The binder covers the edge and one face of a β-sheet in the target, an Immunity protein 35 domain-containing protein from Nonomuraea turkmeniaca. This surface offers an exposed strand to pair with, hydrophobic patches beside it and a rim of charged side chains.

Target sequence: MVEPPEDALYEMITELALPDNTFVIVEPDEDDPTWFASVARLDDGTYEVEYRDTLHRYHRLDTATDPSRIASDVTIWTAQASRAHAALSRDSLPDF

Starting design, an 84-residue minibinder: SIKIHPIEFYKLLMAYKKRIEEGFKELIDALKGRDKELADRVEQVMDVILVKLHLNAKEGKEGLEKVMKMYEKAIEKLRKKVYN

The two are predicted to dock like this:
């Protein structure tokens, strides 16, 4: 079993409480990514967590306070998004 | 597998994100009640561009500007479809 990235994400999220490191992005390690998750530390000390997945037309924007819960939730979501992306790949922009 | 990146230019990223969202919202609102299929397509283009914006943020200002050029080309083309 490969170590889950949750611990690494938790540590990076807790470091966002420092003044100079307020934003982190989680992305697939692939050539043409179709999703991301991000965590931003807001001025009031809470966090804004964003999820966007173009293959599933999914967008969620949450405000949260607990780095441990955020790390768990982002890890779960990115694992699900990563499995779905491995099944399908997309070009840059849809035709219009 | 995943990569995790702290972002140095996050204020510029957020400003560009807002500009992209507002530009696409204008078009989606213009299509509301008239052409749902095109409105859905415009939203899909916005989603792709917003993903690319976040993914290119690790390249700093140059990466963000690259996406803004992509946005400007896409929004100009879409405006022609919406208003013509």
């Amino acid at each position: 079993m490969v170590e889950p990235p949750e611990d690494a994400l938790y540590e990076m999220i807790t470091e966002l409480a420092l003044p100079d490191n307020t934003f982190v992005i989680v992305e697939p390690d692939e050539d043409d990514p179709t999703w991301f998750a991000s965590v931003a530390r807001l001025d009031d000390g809470t966090y804004e967590v964003e999820y966007r997945d173009t293959l599933h037309r999914y967008h969620r924007l949450d405000t949260a306070t607990d780095p441990s819960r955020i790390a768990s939730d982002v890890t779960i979501w990115t694992a699900q998004a990563s499995r779905a992306h491995a099944a399908l790949s997309r070009d840059s922009l849809p035709d219009f | 597998s995943i990569k995790i990146h702290p972002i140095e230019f996050y204020k510029l990223l957020m400003a560009y994100k807002k500009r992209i969202e507002e530009g696409f919202k204008e078009l989606i609102d213009a299509l509301k009640g008239r052409d749902k299929e095109l409105a859905d397509r415009v939203e899909q283009v916005m989603d792709v561009i917003l993903v690319k914006l976040h993914l290119n943020a690790k390249e700093g200002k140059e990466g963000l500007e690259k996406v803004m050029k992509m946005y400007e080309k896409a929004i100009e083309k879409l405006r022609k479809k919406v208003y013509n």

The binder's first strand pairs with the target's backbone at F23, I25 and E27. Its first helix rests on target F23, and its second crosses the sheet near F36, R52 and R57. The second and third helices also touch the target's C-terminal tail.

All the complexes here are computer models, and every binding outcome is a prediction drawn from them rather than a measurement. Each variant makes one or more replacements in the binder and is compared with the working design, the best one so far.

## Variant 1: F9N, Q44R and K77I

Once F9N, Q44R and K77I are introduced, the binder is predicted to become a much tighter one. Binder F9, in the loop after the strand, has no steady target contact, whereas N9 forms a backbone hydrogen bond with target N21. Neighboring binder Y10 also gains hydrogen bonds to N21. In the second helix, R44 lies against target R57 as Q44 does, despite their like charges, and in the third, I77 gives up the contact K77 has with target F96.

Extending the backbone pairing is a plausible source of the gain, but no replacement is tested alone. All three enter the working design.

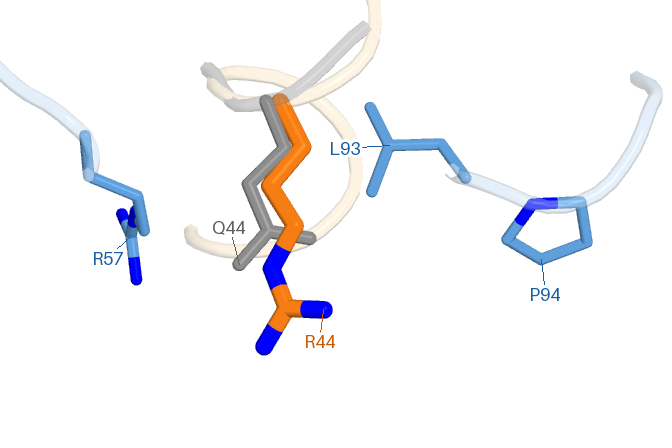
Q44R near target R57, L93 and P94, with the old side chain in gray, the new one in orange and target residues in blue. Only one of the repeated predictions is pictured each time, with dashes for its possible hydrogen bonds; a bond that most other predictions lack is treated as absent in the text.

## Variant 2: I2L

The I2L variant is predicted to bind the target far worse. Both side chains sit against target V26 and W35, though binder H5 loses its hydrogen bond to target E27. That seems too little to explain the drop. One possibility is that β-branched isoleucine holds the strand's shape better than leucine. I2 stays.

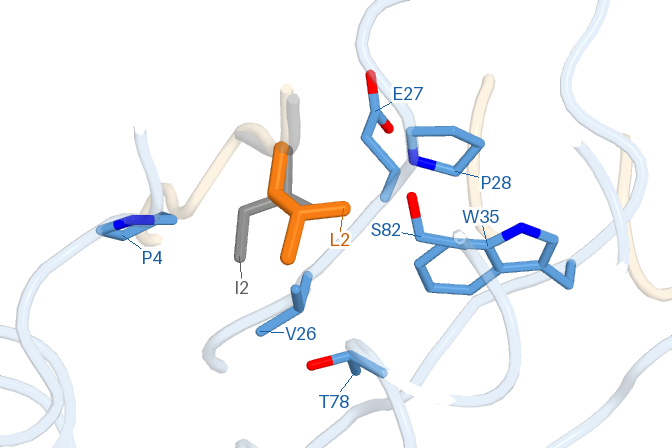
I2L with target V26, W35 and nearby residues.

## Variant 3: L50F

Set against the working design, L50F is predicted to be much weaker. Leucine and phenylalanine both lean on target R52 from the second helix, but with the ring present, binder A57 loses touch with target F23, and binder I4 with target P5. The larger side chain may disturb how the binder settles on the sheet. L50 is kept.

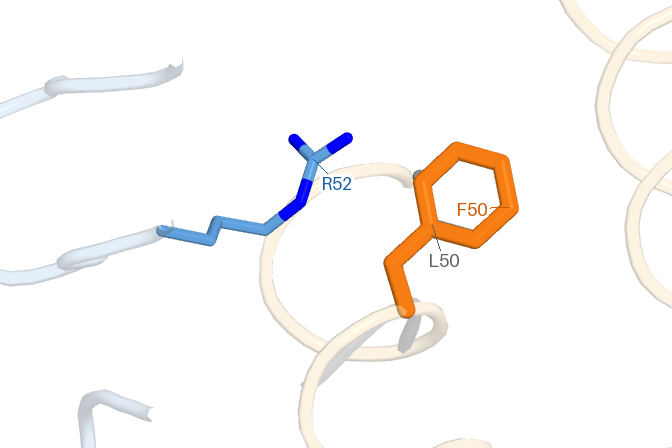
L50F beside target R52.

## Variant 4: E8I

With E8I, predicted binding drops. Binder E8, at the end of the strand, only grazes target N21, T22 and F23, while isoleucine makes firmer contact with T22. The contacts do not explain the loss, though this spot may simply suit a polar residue. E8 remains.

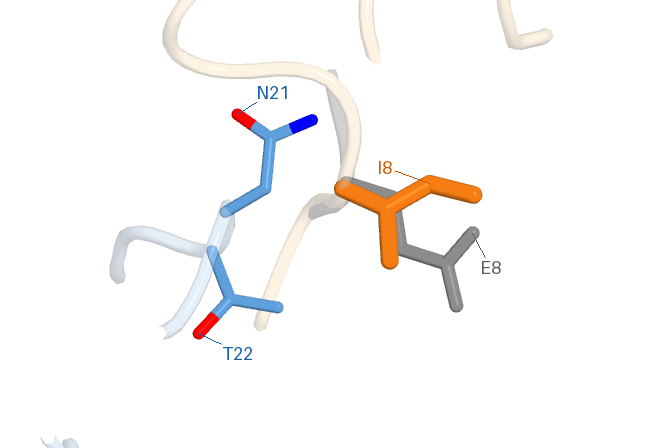
E8I next to target N21 and T22.

## Variant 5: P6L

P6L is expected to favor complex formation. Proline in the binder's strand rests on target M12, whereas leucine only brushes M12, L16 and the stretch from T22 to V24. Elsewhere, binder H5 gains contact with target E27, and binder L55 with target I25. Since leucine itself touches so little, the benefit may come from removing proline, whose ring restricts the backbone and fits poorly in a β-strand. L6 joins the working design.

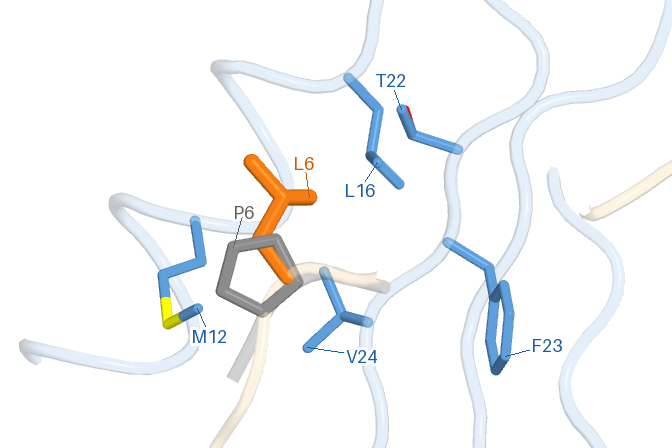
P6L among target M12, L16, T22, F23 and V24.

## Variant 6: L55W

Predicted affinity after L55W stands below that of the working design. In the second helix, L55 lies on target I25, E27 and P33. Tryptophan leaves I25 and reaches toward the target's acidic E30 and D31, while binder K3 loses its salt bridge to E27. A bulky ring may be awkward beside this charged loop. L55 stays.

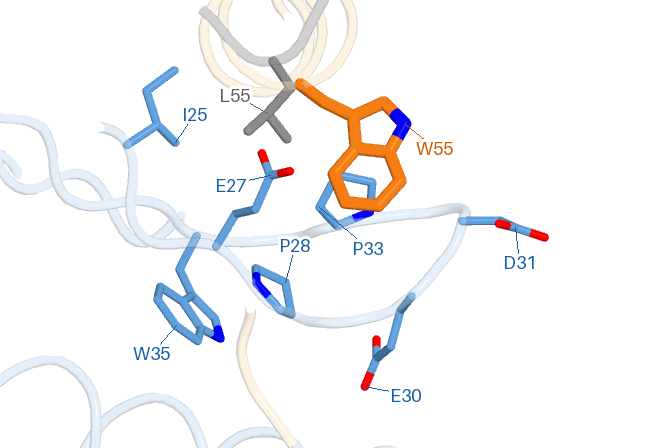
L55W with target I25, E27, E30, D31 and P33.

## Variant 7: I7V

With I7V in place, the binder is expected to bind more tightly. Valine keeps the strand's backbone hydrogen bond and side-chain contact with target F23 but no longer reaches I25. Binder H54 now lies on I25 and hydrogen bonds to target S38 instead of E50, and binder K11 gains a salt bridge to target D43. Trimming one carbon may let the neighbors fit more closely while preserving the β-branching that suits a strand. V7 is carried forward.

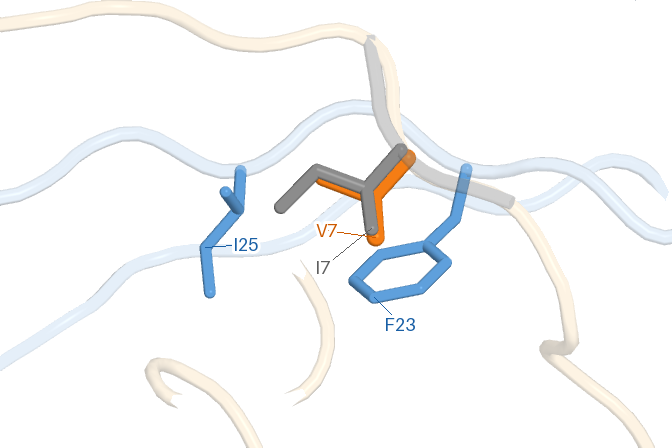
I7V against target F23 and I25.

## Variant 8: S1R, K52R and L55Y

The variant combining S1R, K52R and L55Y is predicted to bind worse. At the binder's N-terminus, arginine keeps the backbone pairing with target D29 but loses serine's additional hydrogen bond. Binder R52 retains the salt bridge to target D32 and adds a hydrogen bond to the D31 backbone. Binder Y55 leaves target I25 for E30 and D31, much as tryptophan does. That resemblance makes the ring a suspect, but the effects cannot be separated, and none of the three is kept.

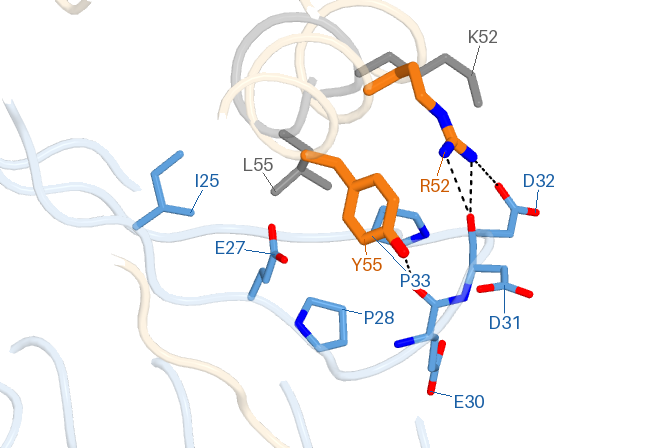
L55Y and K52R near target I25, E27, E30, D31, D32 and P33.

## Variant 9: L6M

L6M and the working design come out about equivalent in predicted binding. Methionine settles onto target M12, L16 and V24, which leucine only skims. Filling this hydrophobic patch apparently adds little, and L6 stays.

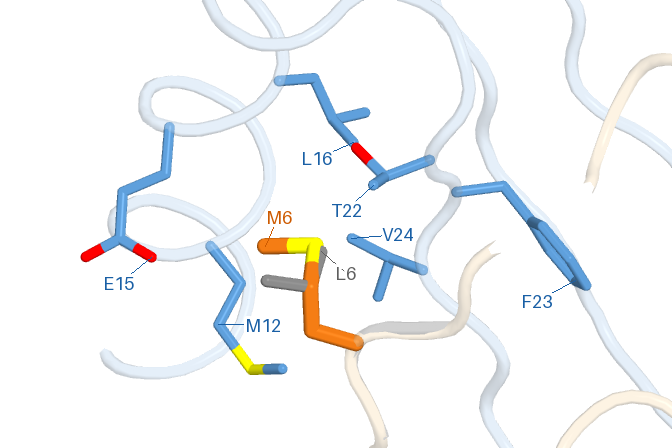
L6M beside target M12, L16 and V24.

## Variant 10: L6Y

Given L6Y, modeled binding stays level. Tyrosine covers target M12, L16, T22 and V24 more fully than leucine and hydrogen bonds to the M12 backbone. The richer contacts again bring no clear benefit, so the working design keeps leucine.

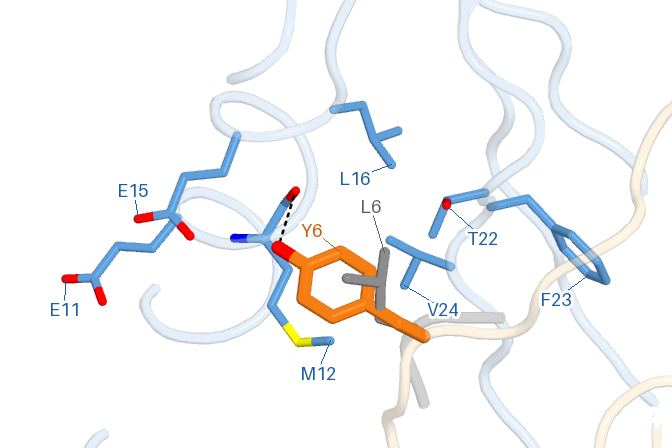
L6Y with target M12, L16, T22 and V24.

## Variant 11: L50E

L50E is predicted to disfavor complex formation. Glutamate keeps leucine's contact with target R52 and adds a salt bridge to it. However, binder K17 now sits near that arginine's like charge, and binder H54 leaves target I25 and S38. With phenylalanine also faring worse, the position seems to prefer a medium-sized aliphatic side chain against the arginine's stem. L50 remains.

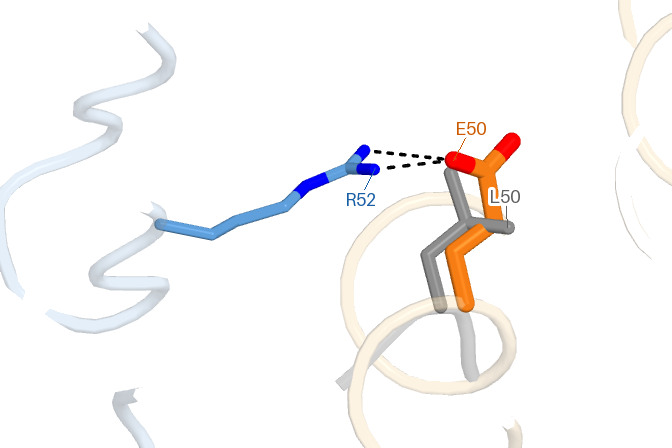
L50E beside target R52.

## Variant 12: I4M

After I4M, computed affinity is level with that of the working design. Methionine keeps isoleucine's contacts with target L9, M12 and V26 and also reaches P5. The hydrophobic patch between the target's helix and edge strand seems to accept either shape. I4 is retained.

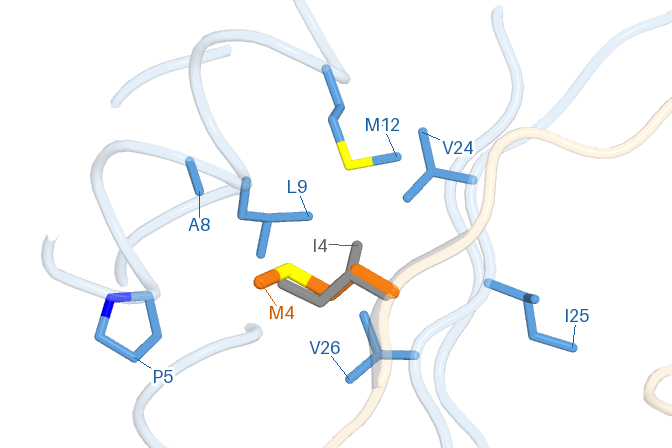
I4M among target P5, L9, M12 and V26.

## Variant 13: D40E

Once D40E is introduced, the binder is predicted to be neither tighter nor weaker. Aspartate in the second helix forms a salt bridge with target R57, which the longer glutamate hardly reaches. An exposed ion pair like this may be worth little, since water competes for both charges. D40 stays.

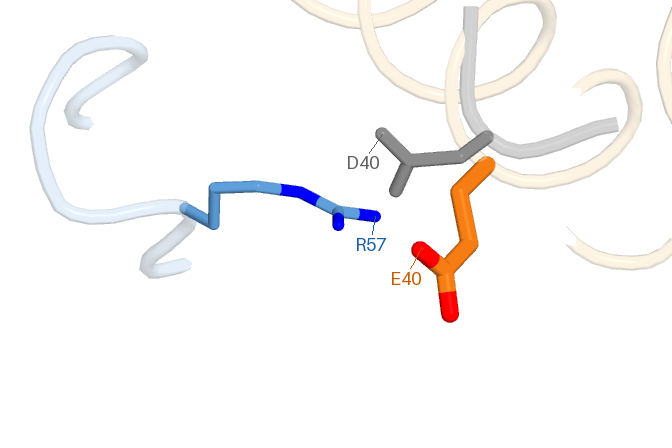
D40E near target R57.

## Variant 14: K11P

The K11P variant is expected to bind about as well as the working design. Proline still touches target N21 but gives up lysine's backbone hydrogen bond to it and the salt bridge to target D43. Those bonds appear dispensable, and proline is often tolerated near the start of a helix, as here. K11 is kept.

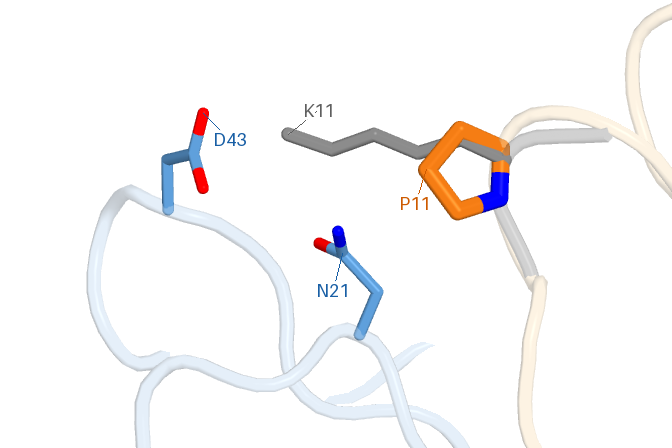
K11P with target N21 and D43.

## Variant 15: L6E

Compared with the working design, L6E is predicted to be equivalent. Leucine's light contacts give way to a glutamate near the like charge of target D20. With four quite different side chains performing alike, the earlier gain at position 6 is best read as the removal of proline. L6 remains.

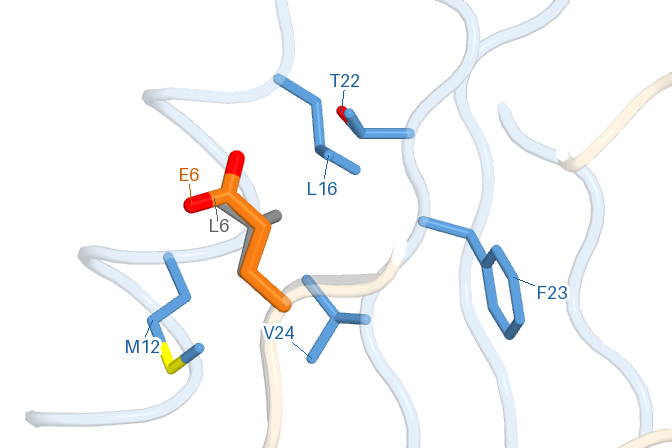
L6E near target M12, L16, T22, F23 and V24.

## Variant 16: L55T

Predicted binding holds steady with L55T. Threonine keeps leucine's contacts with target E27 and P33 but not I25. Losing I25 is therefore unlikely to explain the tryptophan result by itself, which points more toward bulk. The working design is unchanged.

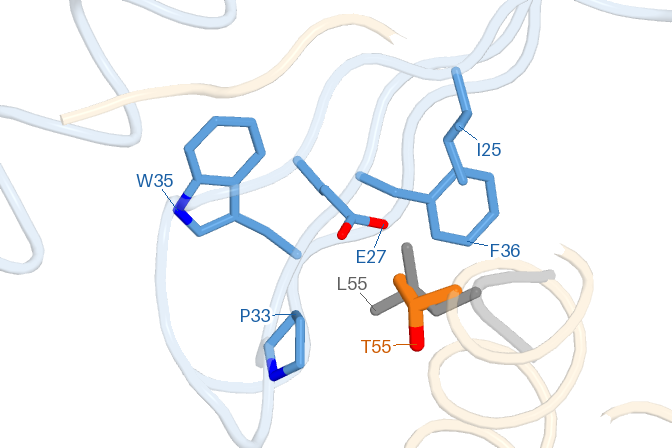
L55T with target I25, E27 and P33.

## Variant 17: K11R

K11R is predicted to leave complex formation unaffected. Arginine reproduces lysine's contacts with target N21 and its salt bridge to D43, as might be expected of another long, positive side chain. K11 stays.

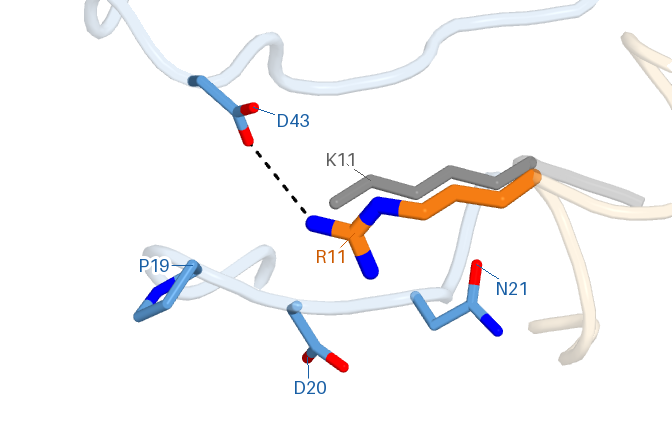
K11R beside target N21 and D43.

## Variant 18: S1N, Y10F and K17H

Expected affinity after S1N, Y10F and K17H falls below that of the working design. Binder N1 still pairs with the backbone of target D29 but lacks serine's extra hydrogen bond. In the first helix, F10 stays on target F23 and A40 and adds N21 and L42, but without tyrosine's hydroxyl it cannot hydrogen bond to E48. H17 loses lysine's salt bridge to target E50. Each replacement removes a polar interaction, so any could contribute, and none is adopted.

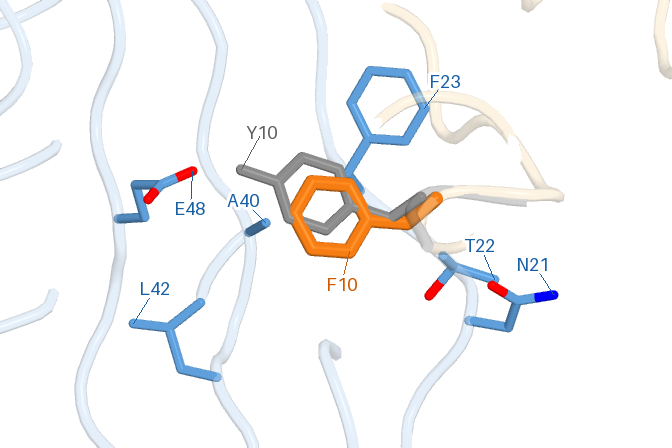
Y10F among target N21, F23, A40, L42 and E48.

## Variant 19: L55I

With L55I, the binder is predicted to gain no strength and lose none. Like threonine, isoleucine touches target E27 and P33 but misses I25. Binder H54 also loses its hydrogen bond to target S38, with no evident cost. Compact side chains seem interchangeable here, and L55 stays.

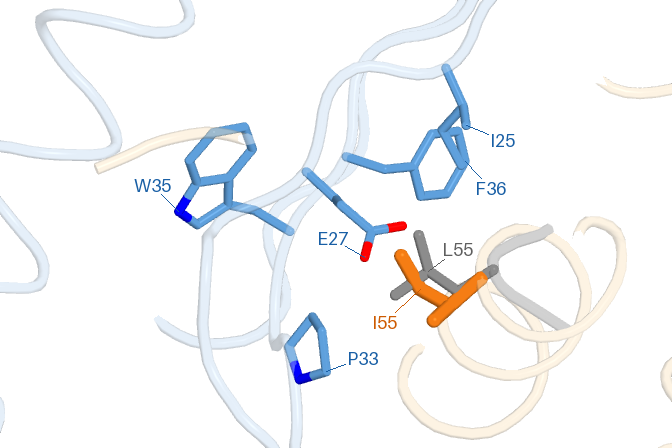
L55I with target I25, E27 and P33.

## What this target wants

The best design overall comes from variant 7. It carries P6L, I7V, F9N, Q44R and K77I, and is predicted to bind far better than the starting design.

Final design: SIKIHLVENYKLLMAYKKRIEEGFKELIDALKGRDKELADRVERVMDVILVKLHLNAKEGKEGLEKVMKMYEKAIEILRKKVYN

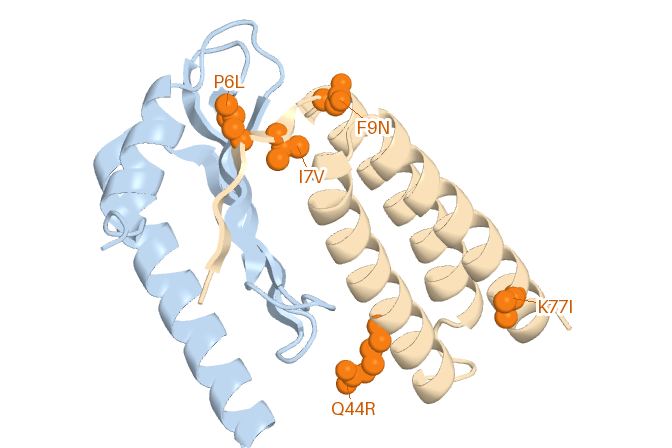
The final complex, with the target in pale blue, the binder in pale orange and side chains that differ from the start as orange spheres.

The predictions favor a binder that extends the target's sheet, with positions 1, 3, 5, 7, 9 and 10 pairing along the backbone from target D29 to N21. In the binder's strand, they favor isoleucine over leucine at 2, isoleucine or methionine at 4, valine over isoleucine at 7 and glutamate over isoleucine at 8. Position 6 accepts varied side chains, with proline the one to avoid.

In the binder's helices, Y10 and L13 cover target F23, while V51 and H54 cover F36. The predictions prefer leucine to phenylalanine or glutamate at 50, against target R52, and a compact side chain to a large ring at 55. Binder S1, Y10 and K17 make polar contacts that seem worth keeping, although they are only changed in groups, while the salt bridges from 11 and 40 appear optional. Throughout, the models reward a well-seated strand and closely fitted side chains more than added bulk or extra contacts.